User: What is the target, and where does the binder sit on it?

Target sequence: MKHLPYFCRGKVVRGFSRGSKQLGIPTANFPEQVVDNLPNDLSPGIYYGWASVGNGSVQKMVLSIGWIPYCRYRKKKSVETHIIHTFKEDFYGEILSIVITGYIRPEKNFRSIDALISAIQDDLEEAKKRLNLPEHLKLKEHHFFHLPESKIMNGH

Starting minibinder: RKIYVFFTADGEKYVSYQDPDSGGLFVARVDPETNEKTTEPEEIDSQELYRVLIHAPAQGEMEVVEV

Predicted starting complex, target first:
Amino acid sequence: MKHLPYFCRGKVVRGFSRGSKQLGIPTANFPEQVVDNLPNDLSPGIYYGWASVGNGSVQKMVLSIGWIPYCRYRKKKSVETHIIHTFKEDFYGEILSIVITGYIRPEKNFRSIDALISAIQDDLEEAKKRLNLPEHLKLKEHHFFHLPESKIMNGH
Amino acid sequence: RKIYVFFTADGEKYVSYQDPDSGGLFVARVDPETNEKTTEPEEIDSQELYRVLIHAPAQGEMEVVEV
């Protein structure tokens, strides 16, 4: 992918899913401004990389990028980050720093919940495996994760 | 039938399942003590459900409901 690795930082906000009319399931997301600045040719799909929250350690992550309708002629990006780590508390209002290092697959529809759950498990395992490869592992120690908040850099 | 249970970041409990008649995927909020639905089930497309479940992976037990 010509835009990877991609470095991204922002304060975590509460997001909401839009799968049904009223459910609105809360998620932890980047601010809309950060999401809107992602390269438009970063295709919808499942990605992997490294993430840290606040001053916390760098952890493996999986990232879902998709498009949602905004109006008849335009779409908005949706980005859902899953950090492969158990946190004791939520991190709304904390600074999320990520580097997106690789791509697993495009988005797909699932015919069953079993297939969907299996795909989540497969994506998590693939991400863990690929992040141990030298080209991705070296980014765990990237100085981006040590930059102060005032030096937010989003880009290739 | 399999019912998948998950929690949101604010601690609310949900179930997700596939309707055997329509084939559609559904979510509903449930009482965390009884697992009884507290909202009407709403249909959700599989891509959106993926995004919900990957953010808060199902920690629940697989449950077979016989009709």
């Amino acid at each position: 992918m010509k835009h990877l690795p991609y470095f991204c930082r922002g304060k975590v906000v509460r997001g909401f899913s839009r799968g049904s009319k009223q459910l609105g399931i809360p998620t932890a997301n980047f601010p809309e401004q950060v999401v809107d600045n992602l390269p438009n040719d970063l295709s919808p799909g499942i990605y992997y990389g490294w993430a840290s929250v606040g001053n916390g350690s760098v952890q493996k992550m999986v990232l879902s990028i998709g498009w949602i309708p905004y109006c008849r002629y335009r779409k908005k990006k949706s980005v859902e980050t899953h950090i492969i780590h158990t946190f004791k508390e939520d991190f709304y209002g904390e600074i999320l720093s990520i580097v997106i290092t690789g791509y697993i697959r495009p988005e797909k529809n699932f015919r069953s919940i079993d297939a969907l759950i299996s795909a989540i498990q497969d994506d998590l395992e693939e991400a863990k495996k690929r992040l141990n490869l030298p080209e991705h592992l070296k980014l765990k120690e990237h100085h981006f994760f040590h930059l102060p908040e005032s030096k937010i850099m989003n880009g290739h | 039938r399999k019912i998948y249970v998950f929690f949101t970041a604010d601690g609310e409990k949900y179930v997700s399942y596939q309707d055997p008649d329509s084939g559609g995927l559904f979510v509903a909020r449930v009482d965390p003590e009884t697992n009884e639905k507290t909202t009407e089930p709403e249909e959700i497309d599989s891509q959106e459900l993926y995004r919900v479940l990957i953010h808060a992976p199902a920690q629940g037990e697989m449950e077979v409901v016989e009709v």

Reply: The target is riboflavin kinase, which phosphorylates vitamin B2. The 67-residue binder lays its helix against target strand residues V62, E80 and H82 and helix residues L116 and I120. Its strands and loops reach target I113 and the loop around L23. All structures and outcomes here are computed rather than measured, so real binding may differ.

User: Would E42->G hurt how this binder sticks to the target?

Reply: No, likely no real effect is the prediction. The binder's loop glutamate hydrogen-bonds to target S20 and the backbone of Q22 and L23, while glycine only grazes L23. Those bonds seem dispensable, perhaps because water serves as well. The start remains the reference, the design to beat.

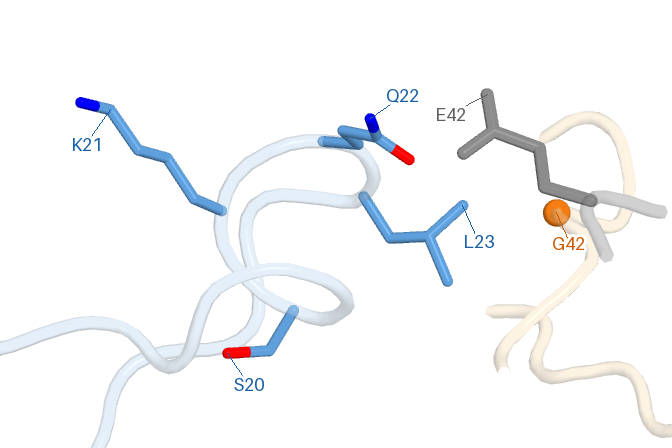
E42->G beside target S20, Q22 and L23, with the old side chain gray, the new orange and target residues blue. Throughout, dashed lines are the polar contacts of just the one model drawn; some don't hold up in repeat predictions, and the text doesn't count them.

User: Is V52->L an improvement over the reference?

Reply: Yes, a predicted improvement, and it becomes the reference. Both side chains reach from the binder helix to target I25. The longer leucine may fit that hydrophobic neighbour more snugly, though it gains no new partner.

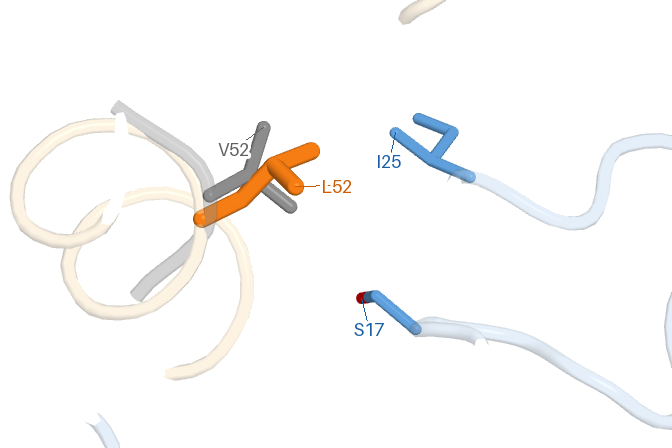
V52->L with target S17 and I25.

User: Does binding get worse or better with I3->M?

Reply: Neither, by the prediction, so the reference stays. Isoleucine in the binder's first strand rests against target I113, whereas methionine finds no lasting contact. Binder M62 meanwhile meets target I117, which may compensate.

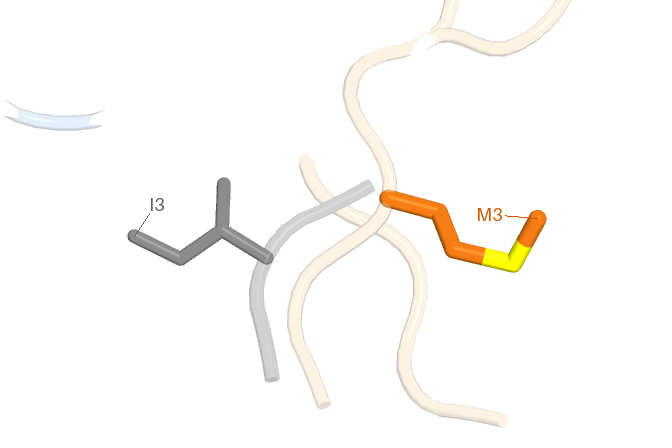
I3->M, with the old binder laid onto the new pose and no target residue near enough to draw.

User: Would Q18->Y hurt binding?

Reply: Yes, it's predicted to hurt, and the swap is dropped. Glutamine in the binder's second strand hydrogen-bonds to the backbone of target R111 and I113 and lies against S112. Tyrosine only brushes R111 and I113. Its rigid ring probably cannot reproduce the bonds of the slim amide.

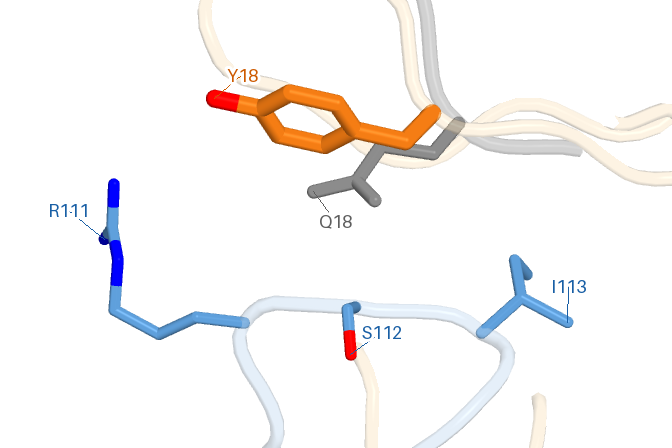
Q18->Y with target R111, S112 and I113.

User: Is H55->L an improvement?

Reply: No, it's predicted to be on par and is not kept. Histidine on the binder helix hydrogen-bonds to target E80 and the backbone of A28 and T81. Leucine loses those bonds but still touches target T27 and adds I84, so nonpolar contact may offset the loss.

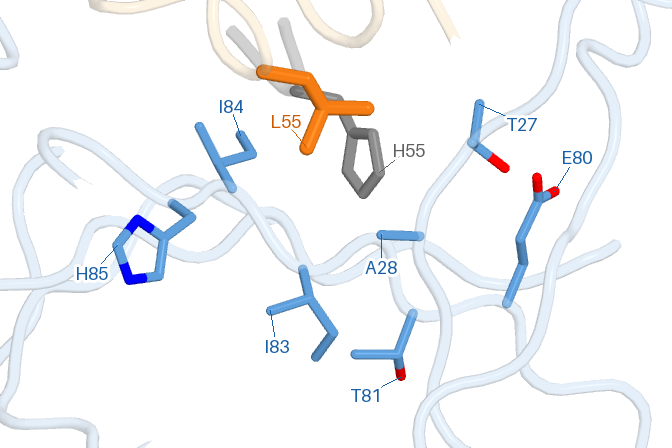
H55->L with target T27, A28, E80, T81 and I84.

User: Does binding get worse or better with Y50->D?

Reply: Far worse, the prediction says, so tyrosine stays. Its ring extends from the binder helix among target I46, F110 and I120, and its hydroxyl bonds to D123. Aspartate touches target F110 and L116 and forms a salt bridge with R105. That apparently cannot repay losing the ring and placing a charge in hydrophobic surroundings.

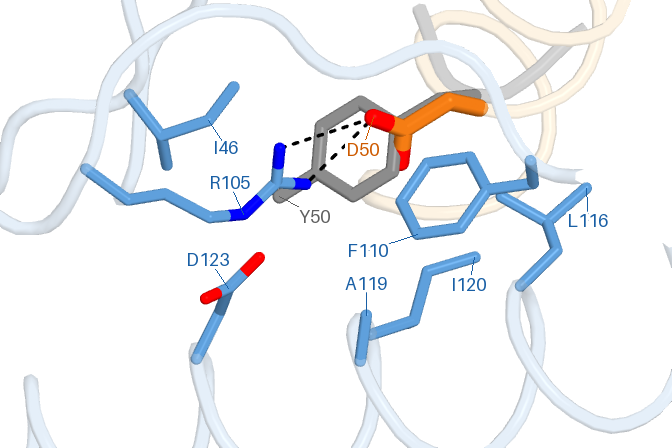
Y50->D with target I46, R105, F110, L116, I120 and D123.

User: Would R29->H + I44->W hurt binding?

Reply: No, no real effect is expected, and neither swap is kept. Position 29, in the binder's third strand, loses its contact with target L23. Tryptophan at loop position 44 picks up L23 while keeping isoleucine's contact with target R18. The changes may cancel, but this trial cannot separate them.

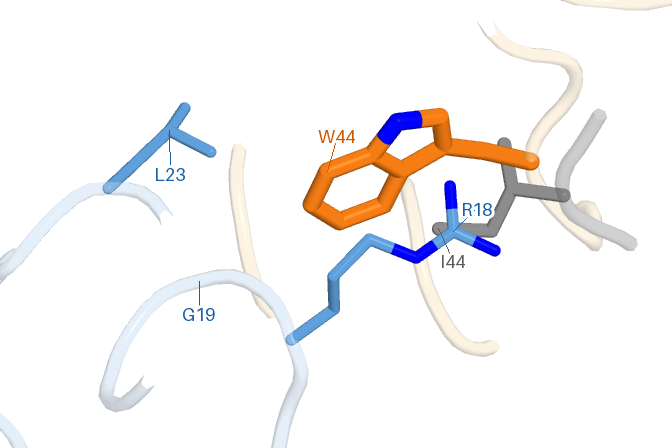
I44->W with target R18, G19 and L23.

User: Is D10->E + I54->N an improvement over the reference?

Reply: No, it's a predicted step backward, and both are dropped. At binder loop position 10, glutamate preserves the salt bridge with target R14. At helix position 54, asparagine keeps the backbone hydrogen bond to target H82 but loses isoleucine's contact with V62. A polar amide in that hydrophobic spot is a plausible cause, though neither swap is tested alone.

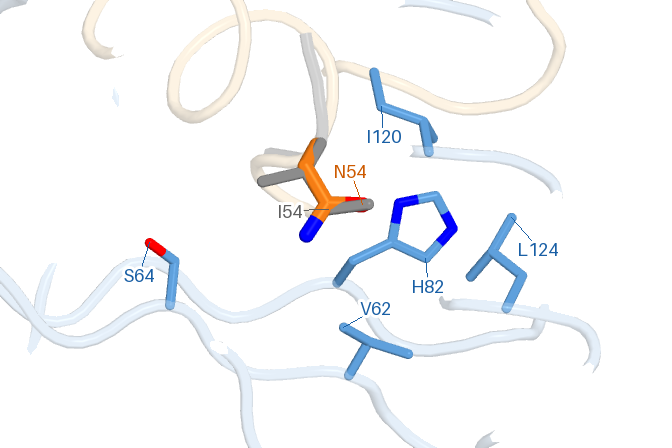
I54->N with target V62, H82, I120 and L124.

User: Does binding get worse or better with S46->L?

Reply: Much worse, as modelled, so serine stays. On the binder helix it hydrogen-bonds to target N109 and the backbone of F110. Leucine touches target F110 and L116 but has no hydroxyl for those bonds. Binder Q18 also loses its bond to target R111, and binder D10 its salt bridge, suggesting that the extra bulk disturbs the wider fit.

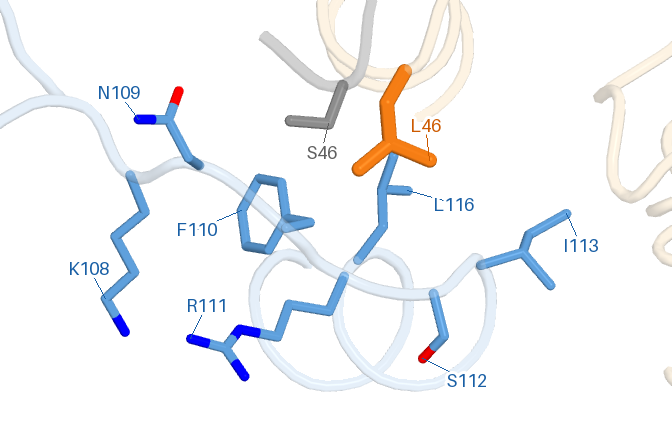
S46->L with target N109, F110, R111 and L116.

User: Would R51->W hurt how the binder sticks?

Reply: No, little change is predicted, and the reference stands. Arginine on the binder helix touches target E80 and pairs with E107. Tryptophan instead spreads over target V62 to S64 and E80 to H82. The pose shifts and binder D10 loses its salt bridge with target R14, so broader packing may merely balance the lost charge pairs.

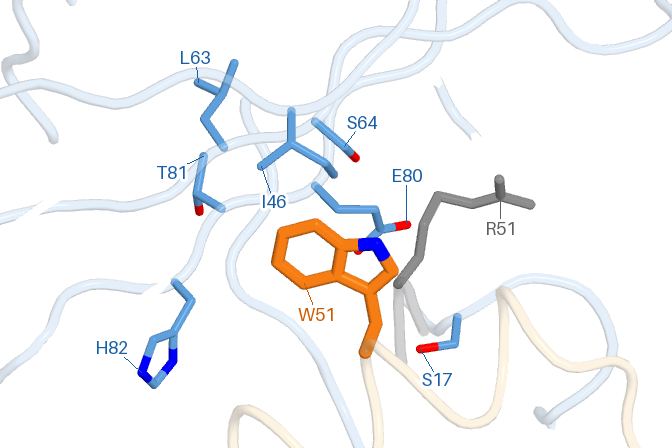
R51->W with target L63, S64, E80, T81 and H82.

User: Is A9->I + Y50->F an improvement?

Reply: No, it's computed to be on par, so the pair is set aside. Isoleucine in the binder's first strand adds target I25 to alanine's contact with P26. Phenylalanine loses the bond to target D123 but keeps tyrosine's hydrophobic partners and adds L116 and A119. Taken with the aspartate trial, this suggests the ring matters more than the hydroxyl, although the second swap could mask a cost.

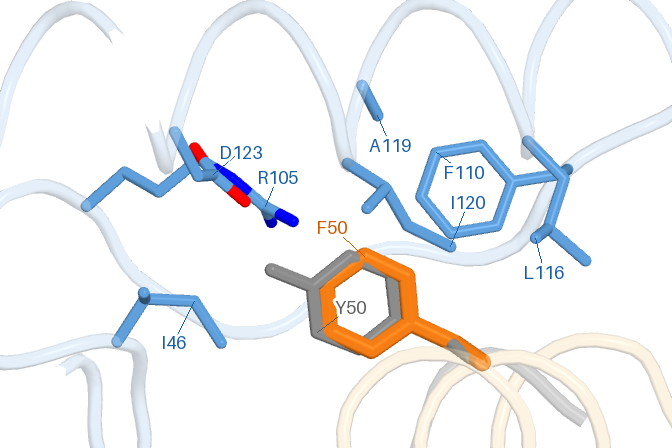
Y50->F with target I46, F110, L116, A119, I120 and D123.

User: Does binding get worse or better with Y17->E?

Reply: Worse, according to the prediction, and it is dropped. Either residue in the binder's second strand only skims target I113, so direct contacts do not explain the result. Binder S46 loses its bond to target N109, which hints at an indirect effect.

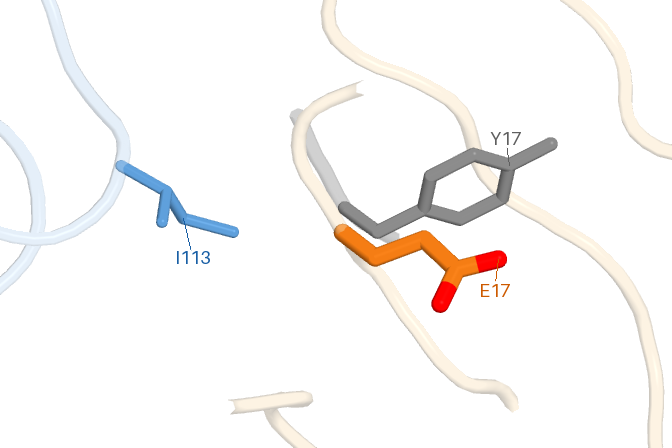
Y17->E with target I113.

User: Would Q47->D hurt binding?

Reply: No, it's expected to make no real difference, and glutamine stays. On the binder helix, glutamine lies against target E107, K108 and N109. Aspartate gives up that packing and puts a like charge near E107. New hydrogen bonds elsewhere, such as binder E48 to target S17, may make up for it.

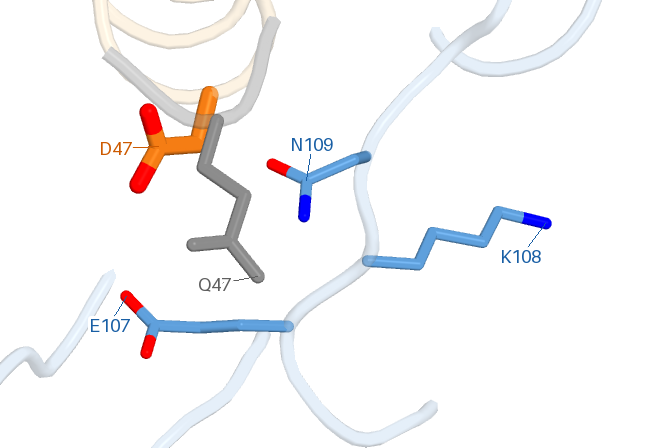
Q47->D with target E107, K108 and N109.

User: Is A9->I + P57->T an improvement over the reference?

Reply: Yes, a large predicted improvement, and both swaps join V52->L in the new reference. Binder I9 again touches target I25 as well as P26. On the binder helix, proline has no stable contact, whereas threonine meets target I120 and L124.

Removing proline, which lacks a backbone NH, may also let the helix settle differently: binder I54 and H55 each lose a hydrogen bond, while binder R51 gains contact with target S64. Since A9->I brings no gain alongside Y50->F, position 57 is a tempting explanation, but no trial isolates it.

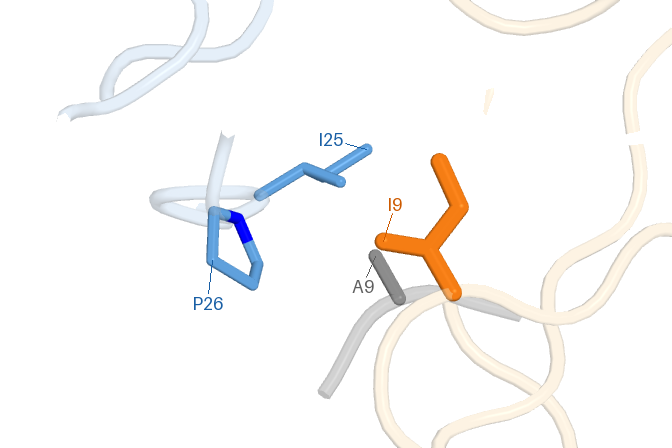
A9->I with target I25 and P26.

User: Does binding get worse or better with Q47->R?

Reply: Most likely neither, as modelled, so the reference holds. This binder helix position trades contact with target E107 for packing and a hydrogen bond with N109. With both aspartate and arginine tolerated, it seems to care little about charge.

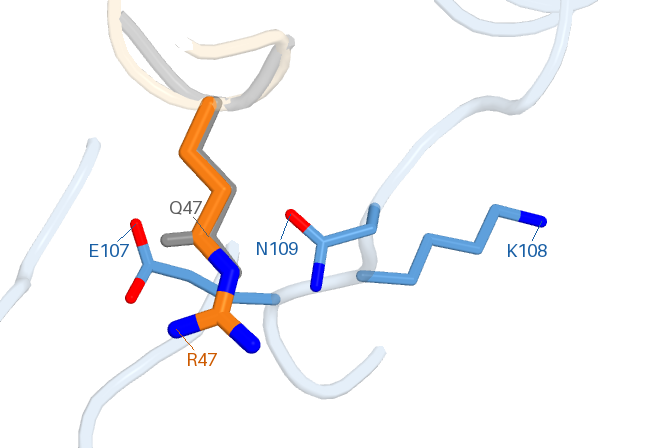
Q47->R with target E107, K108 and N109.

User: Would E48->H hurt binding?

Reply: No, no real effect is predicted, and it is not carried forward. Glutamate on the binder helix leans on target R18, while histidine touches and hydrogen-bonds to neighbouring S17. That looks like an even trade along one target loop.

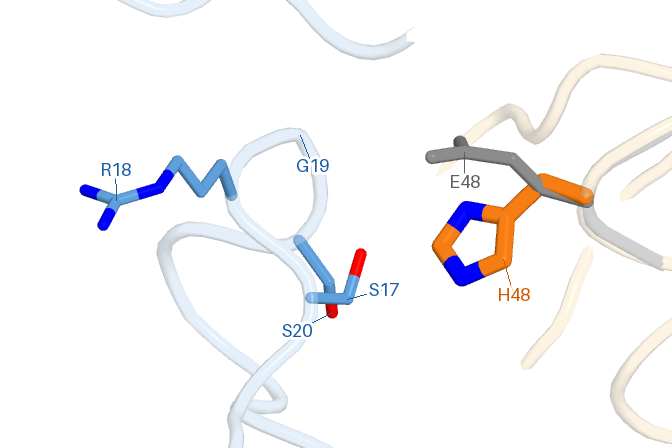
E48->H with target S17, R18, G19 and S20.

User: Is R51->N + Q59->L an improvement?

Reply: No, it's a predicted step backward, and both helix swaps are dropped. Asparagine hydrogen-bonds to target S64 but forfeits arginine's salt bridges with E80 and E107. Binder position 59 loses its backbone bond to target T86, and leucine only grazes K88 and E89. Either could be responsible. Unlike tryptophan, asparagine offers little packing in exchange for the lost charge.

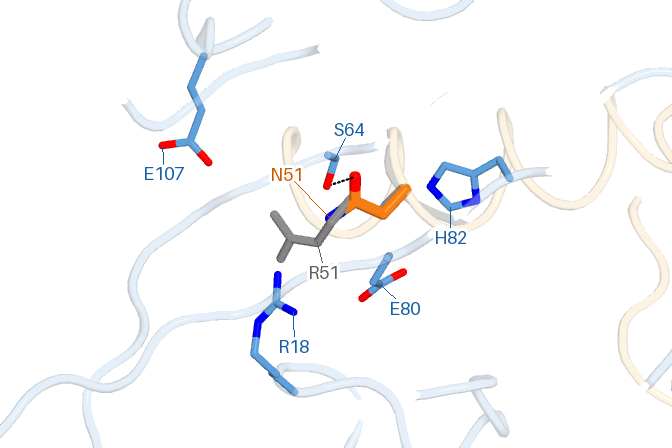
R51->N with target S64, E80, H82 and E107.

User: Which design ranks best overall?

Reply: The one carrying A9->I + V52->L + P57->T. It is predicted to bind far better than the start, and its interface is modelled with confidence.

Its sequence: RKIYVFFTIDGEKYVSYQDPDSGGLFVARVDPETNEKTTEPEEIDSQELYRLLIHATAQGEMEVVEV

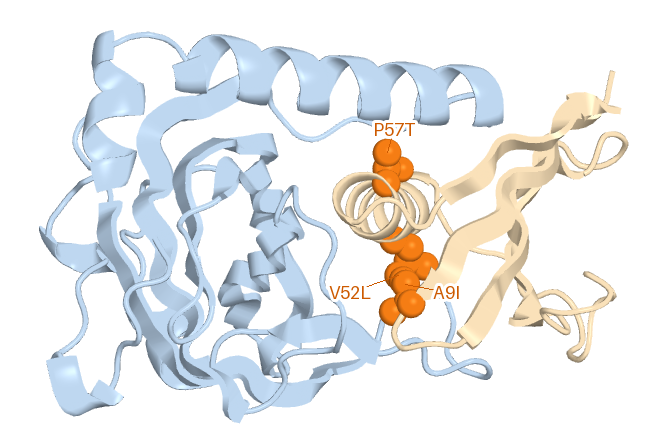
The whole final complex, with the target pale blue, the binder pale orange and side chains that differ from the start as orange spheres.

User: What does this target want from a binder?

Reply: The predictions favor a helix that covers the target's hydrophobic patches: an aromatic ring at binder position 50 among target I46, F110 and I120, leucine at 52 against target I25, and probably a nonpolar residue at 54 by target V62. Binder I9 and T57 are favored as a pair, reaching target I25 and P26, and I120 and L124, respectively.

They also favor binder S46 and Q18, polar side chains that bond to the target backbone from F110 to I113. Binder position 51 accepts either arginine's salt bridges or tryptophan's broad packing, and positions 3, 42, 47, 48 and 55 tolerate the swaps tried.

On the binder, the predictions argue most strongly against aspartate at 50 and a bulky leucine at 46. They also disfavor tyrosine at 18, glutamate at 17, and the pairs D10->E + I54->N and R51->N + Q59->L.